# Fitting a nanobody to a WYL domain-containing protein

Target, a WYL domain-containing protein from uncultured Selenomonas sp.: MDKFCTIYMYSGACVTVKFAADTSLMDALVDWFGKSFRIKEEGDGKMLVTLKCNEEAMKYWALQYGDCIEIMEPERLRAAVREVVERMAKKYADCPASPVQSF

Starting nanobody: EVQLQASGGGLVQAGGSLRLSCAASGSDFRILTWAWYRQSPGKERELVAKSGSNGPRYADSVKGRFTISNDAAKNTVDLQMNSLKPEDTAVYYCNAKYLVKEGDEGILSSVWGQGTQVTVSS

The site spans a helix (Met26, Asp27, Val30, Asp31), a loop (Phe33 to Ser36) and a strand (Phe37 to Glu41) of the target. The nanobody's CDR1 and CDR2 mainly face the helix, while CDR3 pairs with the strand. Numbering is sequential along each chain, not by an antibody scheme.

All structures here are computer models, and every effect on binding is predicted by scoring them, not measured. Each variant is compared with the parent, the best design up to that point. Substitutions are always in the nanobody.

## 1. Phe29Tyr and Gly52Arg

What happens when Phe29, which has no steady target contact, gains a hydroxyl and Gly52, which grazes the target's Asp27, becomes arginine?

The variant is predicted to bind more tightly and becomes the parent. Arg52 forms a salt bridge with target Asp31, and the binder's Lys97 gains contact with target Gly34. Tyr29 stays out of the interface, so the new charge pair is the likelier cause, though it is not tested alone.

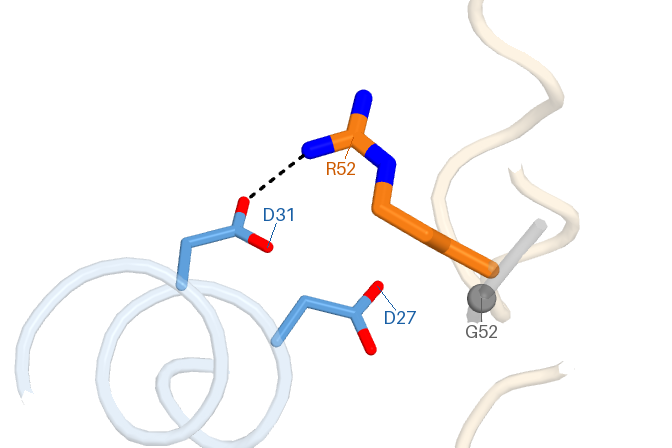
Gly52Arg beside target Asp27 and Asp31, with the old side chain gray, the new one orange and target residues blue. In every panel, a dashed line is a polar contact in that particular model; some don't hold up in repeat predictions, and the text doesn't count them.

## 2. Ser110Asp

Does a negative charge matter at Ser110, a CDR3 residue with no steady hold on the target?

The score is essentially unchanged, and the parent stays. Asp110 only brushes target Lys35, probably too loosely for the opposite charges to help. The binder's Leu108 adds a backbone hydrogen bond with target Ser36, to no evident benefit.

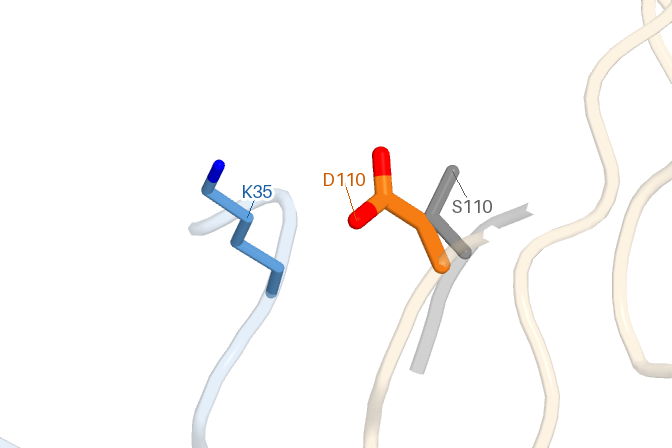
Ser110Asp near target Lys35.

## 3. Thr33Ser, Ser53Arg and Leu108Val

What comes of changing all three CDRs? Thr33 grazes target Asp27 and Val30, and Ser53 hydrogen-bonds to Asp27. Leu108 rests against target Gly34, Lys35 and Phe37, pairing with Phe37's backbone.

The variant scores above the parent and replaces it. Ser33 still grazes Val30, and Arg53 keeps a backbone bond to Asp27. Val108 packs against Phe37 and bonds to the backbones of both Ser36 and Phe37, while the binder's Ser110 meets Lys35. Valine favors strand geometry and may steady this pairing, but its share is unknown.

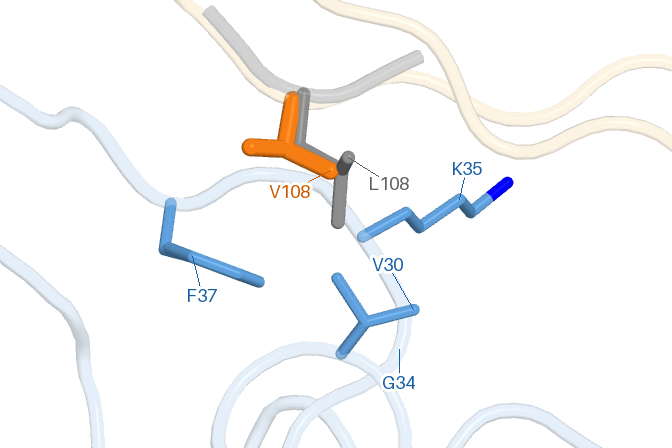
Leu108Val among target Val30, Gly34, Lys35 and Phe37.

## 4. Asn54Gln, Glu102Val and Glu105Arg

How does the design respond to lengthening Asn54, which hydrogen-bonds to target Asp27, and replacing Glu102 and Glu105, both salt-bridged to target Arg38?

It is predicted to bind far more weakly, and no reliable pose emerges. Removing both acids and placing a positive charge near Arg38 plausibly turns attraction into repulsion. Gln54 may also fit Asp27 poorly.

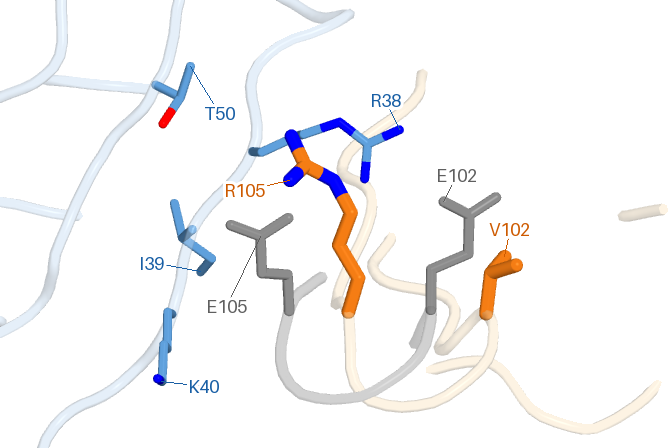
Glu105Arg and Glu102Val, laid onto the parent's pose, with target Arg38, Ile39 and Lys40.

## 5. Leu32Tyr

What does an aromatic ring do in place of Leu32, which lies against target Val30?

This single substitution is predicted to impair binding severely. The model cannot place the nanobody with confidence, which suggests that tyrosine is too bulky or polar for this hydrophobic spot.

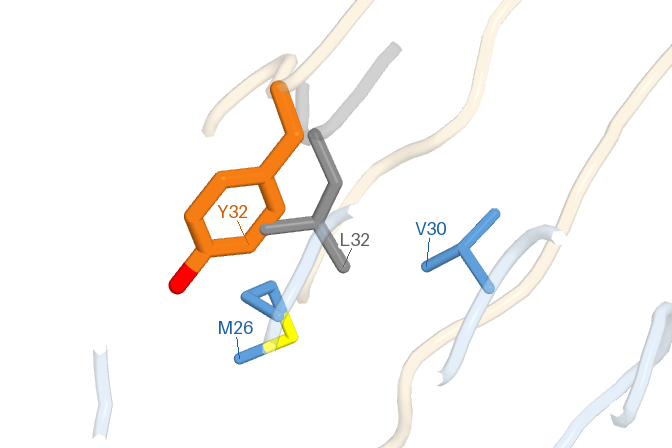
Leu32Tyr beside target Met26 and Val30.

## 6. Arg52Leu, Ile107Val and Val108Leu

What if three contact residues change together? Arg52 bridges to target Asp31, Ile107 leans on target Arg38, and Val108 pairs with target Ser36 and Phe37.

The variant is far inferior by the score, with no dependable pose. Leucine cannot replace the salt bridge at 52, and Val107 offers less packing surface. Leu108 appears in earlier, well-placed designs, so it seems unlikely to explain everything.

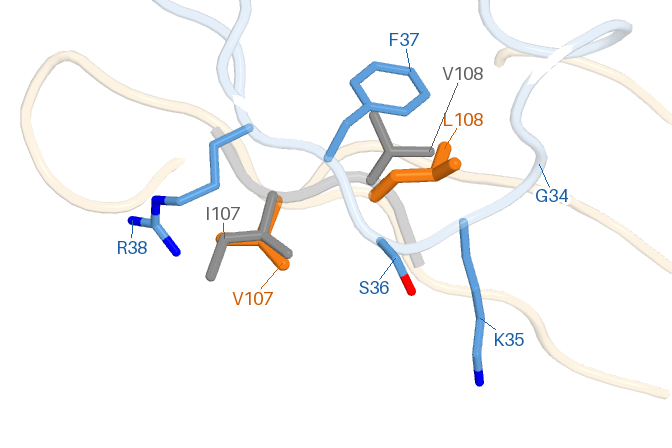
Val108Leu and Ile107Val along target Gly34 to Arg38.

## 7. Ser33Asp, Arg53Tyr and Ile107Phe

How do an acid and two rings fare where Ser33 skims target Val30, Arg53 bonds to target Asp27 and Ile107 rests on target Arg38?

The variant scores far below the parent, and its placement is uncertain. Asp33 would bring negative charge toward an already acidic helix, and either ring could crowd the interface. These effects cannot be separated here.

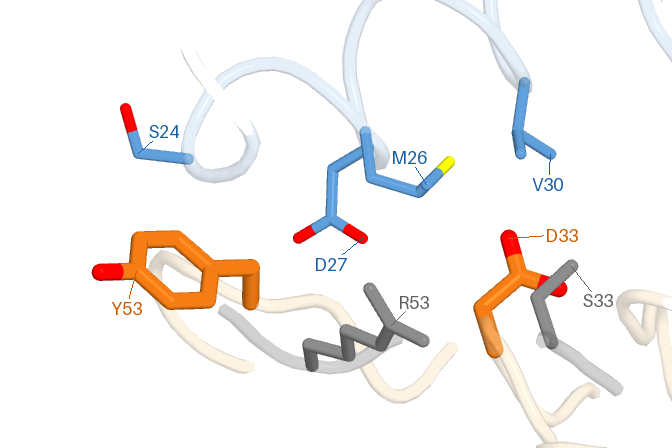
Arg53Tyr and Ser33Asp near target Met26, Asp27 and Val30.

## 8. Arg52Gly and Gly106Arg

What follows from trading an arginine and a glycine? Arg52 pairs with target Asp31, while Gly106 forms a backbone hydrogen bond with target Ile39.

Predicted binding is much weaker. Gly52 merely brushes Asp27, and its position's salt bridge is gone. Arg106 keeps the backbone bond but adds no contact, so the lost charge pair, strain at 106 or both may be responsible.

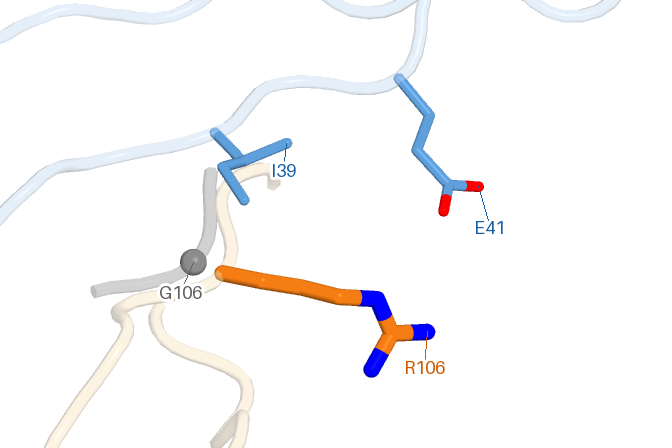
Gly106Arg beside target Ile39 and Glu41.

## 9. Arg53Ser

Does it matter if Arg53, which packs against target Asp27 and bonds to it through the backbone, returns to serine?

The two designs score about equally, so the parent stays. Ser53 keeps the backbone bond and trades the packing for another hydrogen bond. The gain in variant 3 therefore probably comes from Thr33Ser, Leu108Val or both.

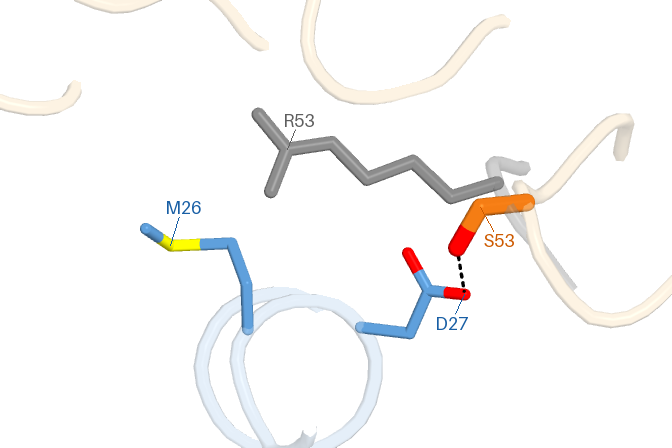
Arg53Ser beside target Met26 and Asp27.

## 10. Arg52Leu and Gly106Pro

What happens with leucine replacing Arg52, the partner of target Asp31, and proline replacing Gly106, the backbone partner of target Ile39?

The pair is predicted to impair binding greatly and yields no trustworthy pose. Leucine has no charge to offer Asp31. Proline lacks a backbone NH and restricts the chain, so it probably disrupts strand pairing too.

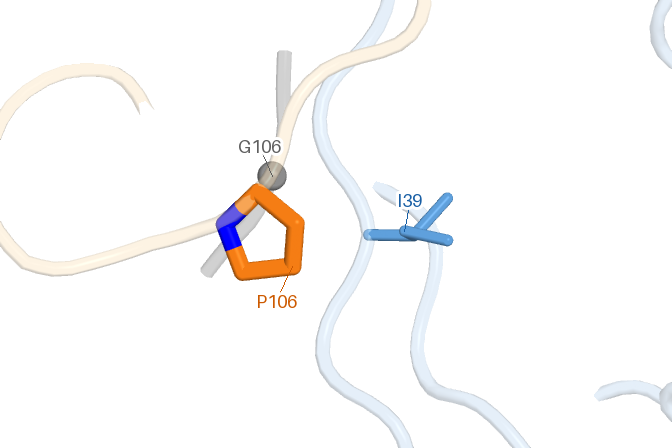
Gly106Pro opposite target Ile39.

## 11. Glu102Leu and Val108Ile

What is the effect of making Glu102, salt-bridged to target Arg38, hydrophobic and enlarging Val108, which sits against target Phe37?

The variant falls far below the parent in score, without a convincing pose. As in variant 4, an acidic partner of Arg38 is removed, a plausible cause. Isoleucine's extra carbon could also disturb the fit at Phe37.

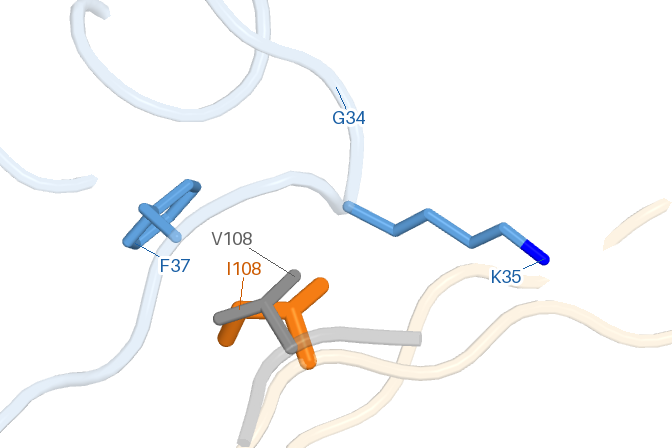
Val108Ile near target Gly34, Lys35 and Phe37.

## 12. Arg53Lys

How does lysine compare with Arg53, which lies against target Asp27 and gives it a backbone hydrogen bond?

Predicted binding hardly moves, and the parent is kept. Lys53 loses the packing but retains the bond. With serine, arginine and lysine scoring alike, the backbone seems to do the work here.

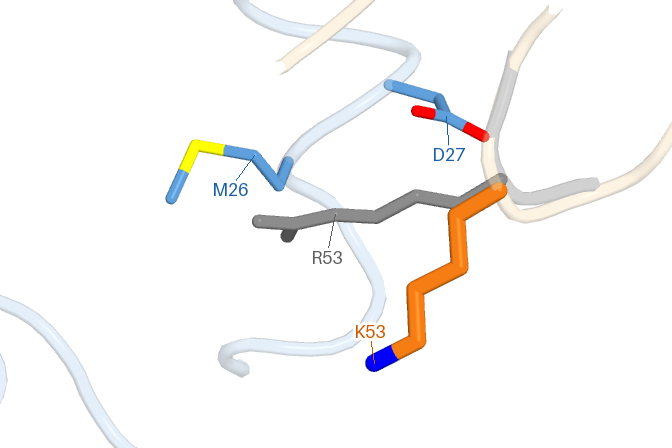
Arg53Lys beside target Met26 and Asp27.

## 13. Arg53Ser and Lys97Arg

What results when Arg53, bonded to target Asp27, becomes serine and Lys97, resting on target Val30 and Gly34, becomes arginine?

The variant is superior by the score and is the new parent. Arg97 keeps the packing and hydrogen-bonds to the backbone of target Val30, Phe33 and Lys35. The binder's Ser109 gains a bond to target Ser36, while Val108 loses its own and Asp104 and Ser110 lose some packing.

Arg53Ser alone is neutral, so Lys97Arg likely earns the credit. Its broad guanidinium group can reach several carbonyls where the helix ends.

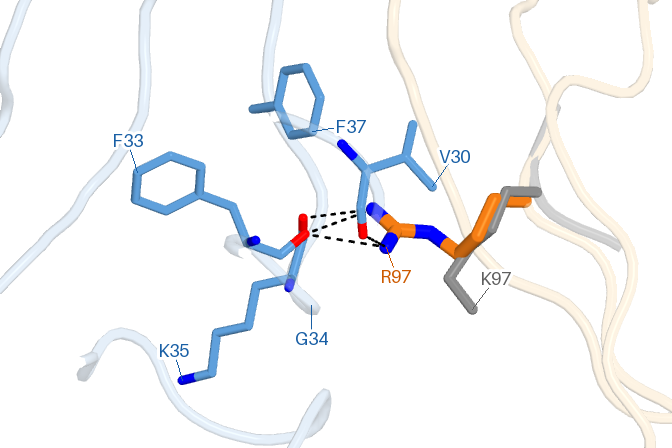
Lys97Arg with target Val30, Phe33, Gly34, Lys35 and Phe37.

## 14. Glu105Tyr and Gly106Leu

What do larger, uncharged side chains do at Glu105, salt-bridged to target Arg38, and Gly106, paired with target Ile39?

They are predicted to weaken binding sharply. Tyr105 spreads over target Arg38, Ile39 and Lys40 without a salt bridge, and Leu106 keeps the backbone bond while touching target Glu41. However, the binder's Asn54 loses its bonds to Asp27, and Arg97 its bond to Val30. Added bulk may shift the nanobody on the helix.

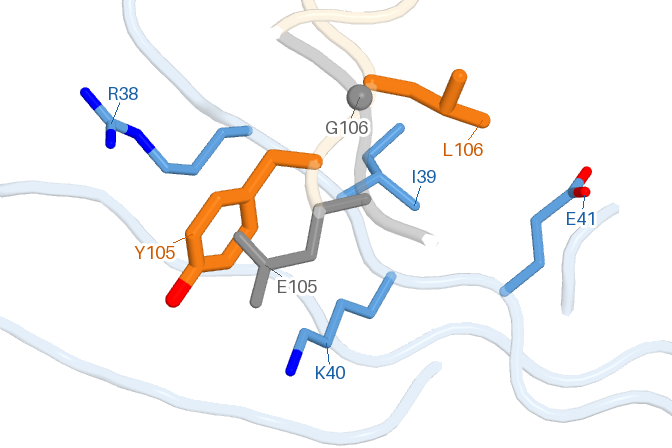
Glu105Tyr and Gly106Leu along target Arg38 to Glu41.

## 15. Ser53Gly and Glu102Asp

Does shortening matter at Ser53, hydrogen-bonded to target Asp27, and Glu102, salt-bridged to target Arg38?

The variant scores level with the parent, which stays. Asp102 preserves the bridge, suggesting that charge matters more than length. Gly53 only grazes Asp27, so even the backbone bond at 53 appears dispensable. The binder's Leu32 also loses touch with target Met26.

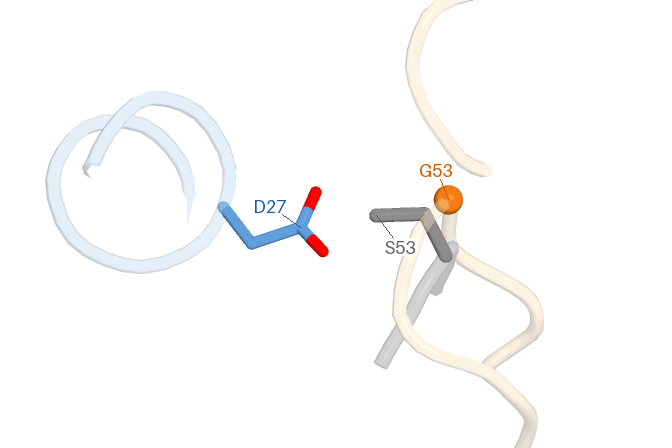
Ser53Gly beside target Asp27.

## 16. Glu105Tyr, Gly106Leu and Val108Leu

What if the substitutions at Glu105 and Gly106, partners of target Arg38 and Ile39, are joined by leucine at Val108, which holds target Phe37?

The variant is predicted to bind much more weakly, and the model finds no secure pose. Leu108 does not rescue the pair from variant 14 and may add crowding along the strand.

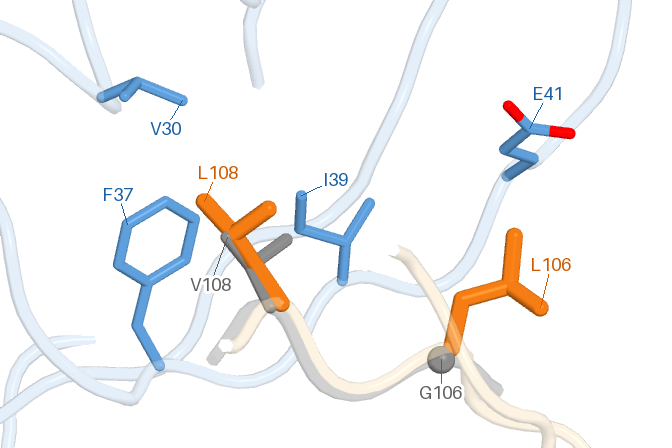
Val108Leu and Gly106Leu with target Val30, Phe37, Ile39 and Glu41.

## 17. Arg97Gly and Leu99Ile

What happens when Arg97, bonded to the backbone of target Val30, Phe33 and Lys35, loses its side chain and Leu99, lying on target Ile39, becomes isoleucine?

The score drops far below the parent's. Ile99 still packs against Ile39, but Gly97 has no steady contact. The binder's Arg30 and Arg52 lose their salt bridges, and Leu32 leaves target Val30. This wider loosening suggests that Arg97 anchors the interface.

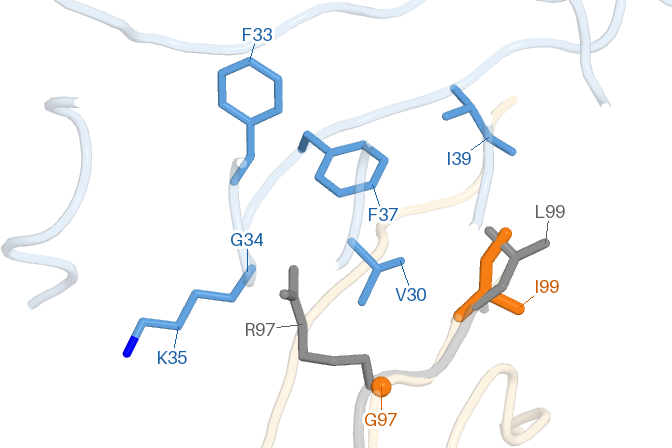
Arg97Gly and Leu99Ile with target Val30, Phe33 to Lys35, Phe37 and Ile39.

## 18. Asn54Thr, Gly106Leu and Ser110Asp

How do substitutions combine at Asn54, bonded to target Asp27, Gly106, paired with target Ile39, and Ser110, which makes no steady contact?

The variant is markedly inferior by the score. Asp110 forms a salt bridge with target Lys35, but Thr54 loses the backbone bond to Asp27, and the binder's Arg97 loses all three hydrogen bonds. Leu106 again meets target Glu41. As in variant 14, its bulk may unseat distant contacts.

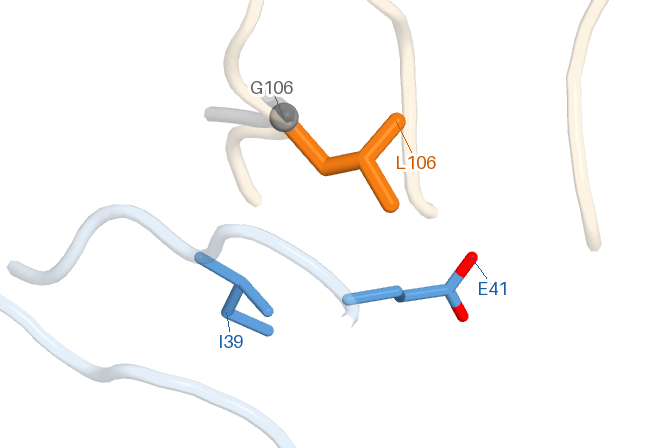
Gly106Leu beside target Ile39 and Glu41.

## 19. Leu32Ile

Does moving the side chain's branch point matter at Leu32, which packs against target Met26 and Val30?

The substitution is predicted to improve binding and is kept. Ile32 touches the same two residues, and the binder's Val108 now reaches Met26 too. Lys101 takes over from the binder's Arg30 in bridging to target Glu41. Isoleucine may fit more snugly, although the contacts do not fully explain the gain.

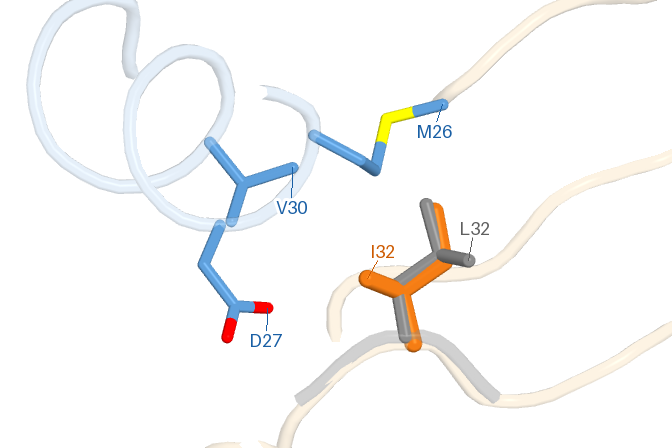
Leu32Ile with target Met26, Asp27 and Val30.

## What the predictions favor

Variant 19 is the best design overall: EVQLQASGGGLVQAGGSLRLSCAASGSDYRIISWAWYRQSPGKERELVAKSRSNGPRYADSVKGRFTISNDAAKNTVDLQMNSLKPEDTAVYYCNARYLVKEGDEGIVSSVWGQGTQVTVSS

It carries Phe29Tyr, Leu32Ile, Thr33Ser, Gly52Arg, Lys97Arg and Leu108Val. Its modelled interface is confident, and it is predicted to bind far more tightly than the starting nanobody.

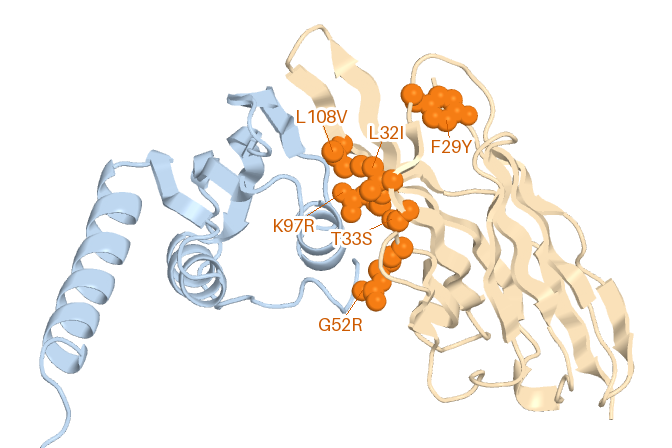
The final complex, with the target pale blue, the binder pale orange and side chains that differ from the start as orange spheres.

On the target's helix, the predictions favor a compact aliphatic residue at binder position 32 against Met26 and Val30. Lys50 and Arg52 supply positive charge for target Asp31, and Asn54 bonds to target Asp27. Where the helix ends, they favor arginine at 97 to bond with the target's backbone.

Along the target's strand, they favor backbone pairing through Gly106 and Val108, supported by packing from Leu99 and Ile107. Acids at 102 and 105 suit the basic surface around target Arg38 and Lys40, although their salt bridges do not appear in the final model. Position 53 accepts serine, glycine, lysine or arginine.

The predictions argue against tyrosine at 32 and, with less certainty because these substitutions come in groups, against removing the charge at 52, 97, 102 or 105 or replacing Gly106. Extra contacts do not appear to pay when they come at the expense of these anchors.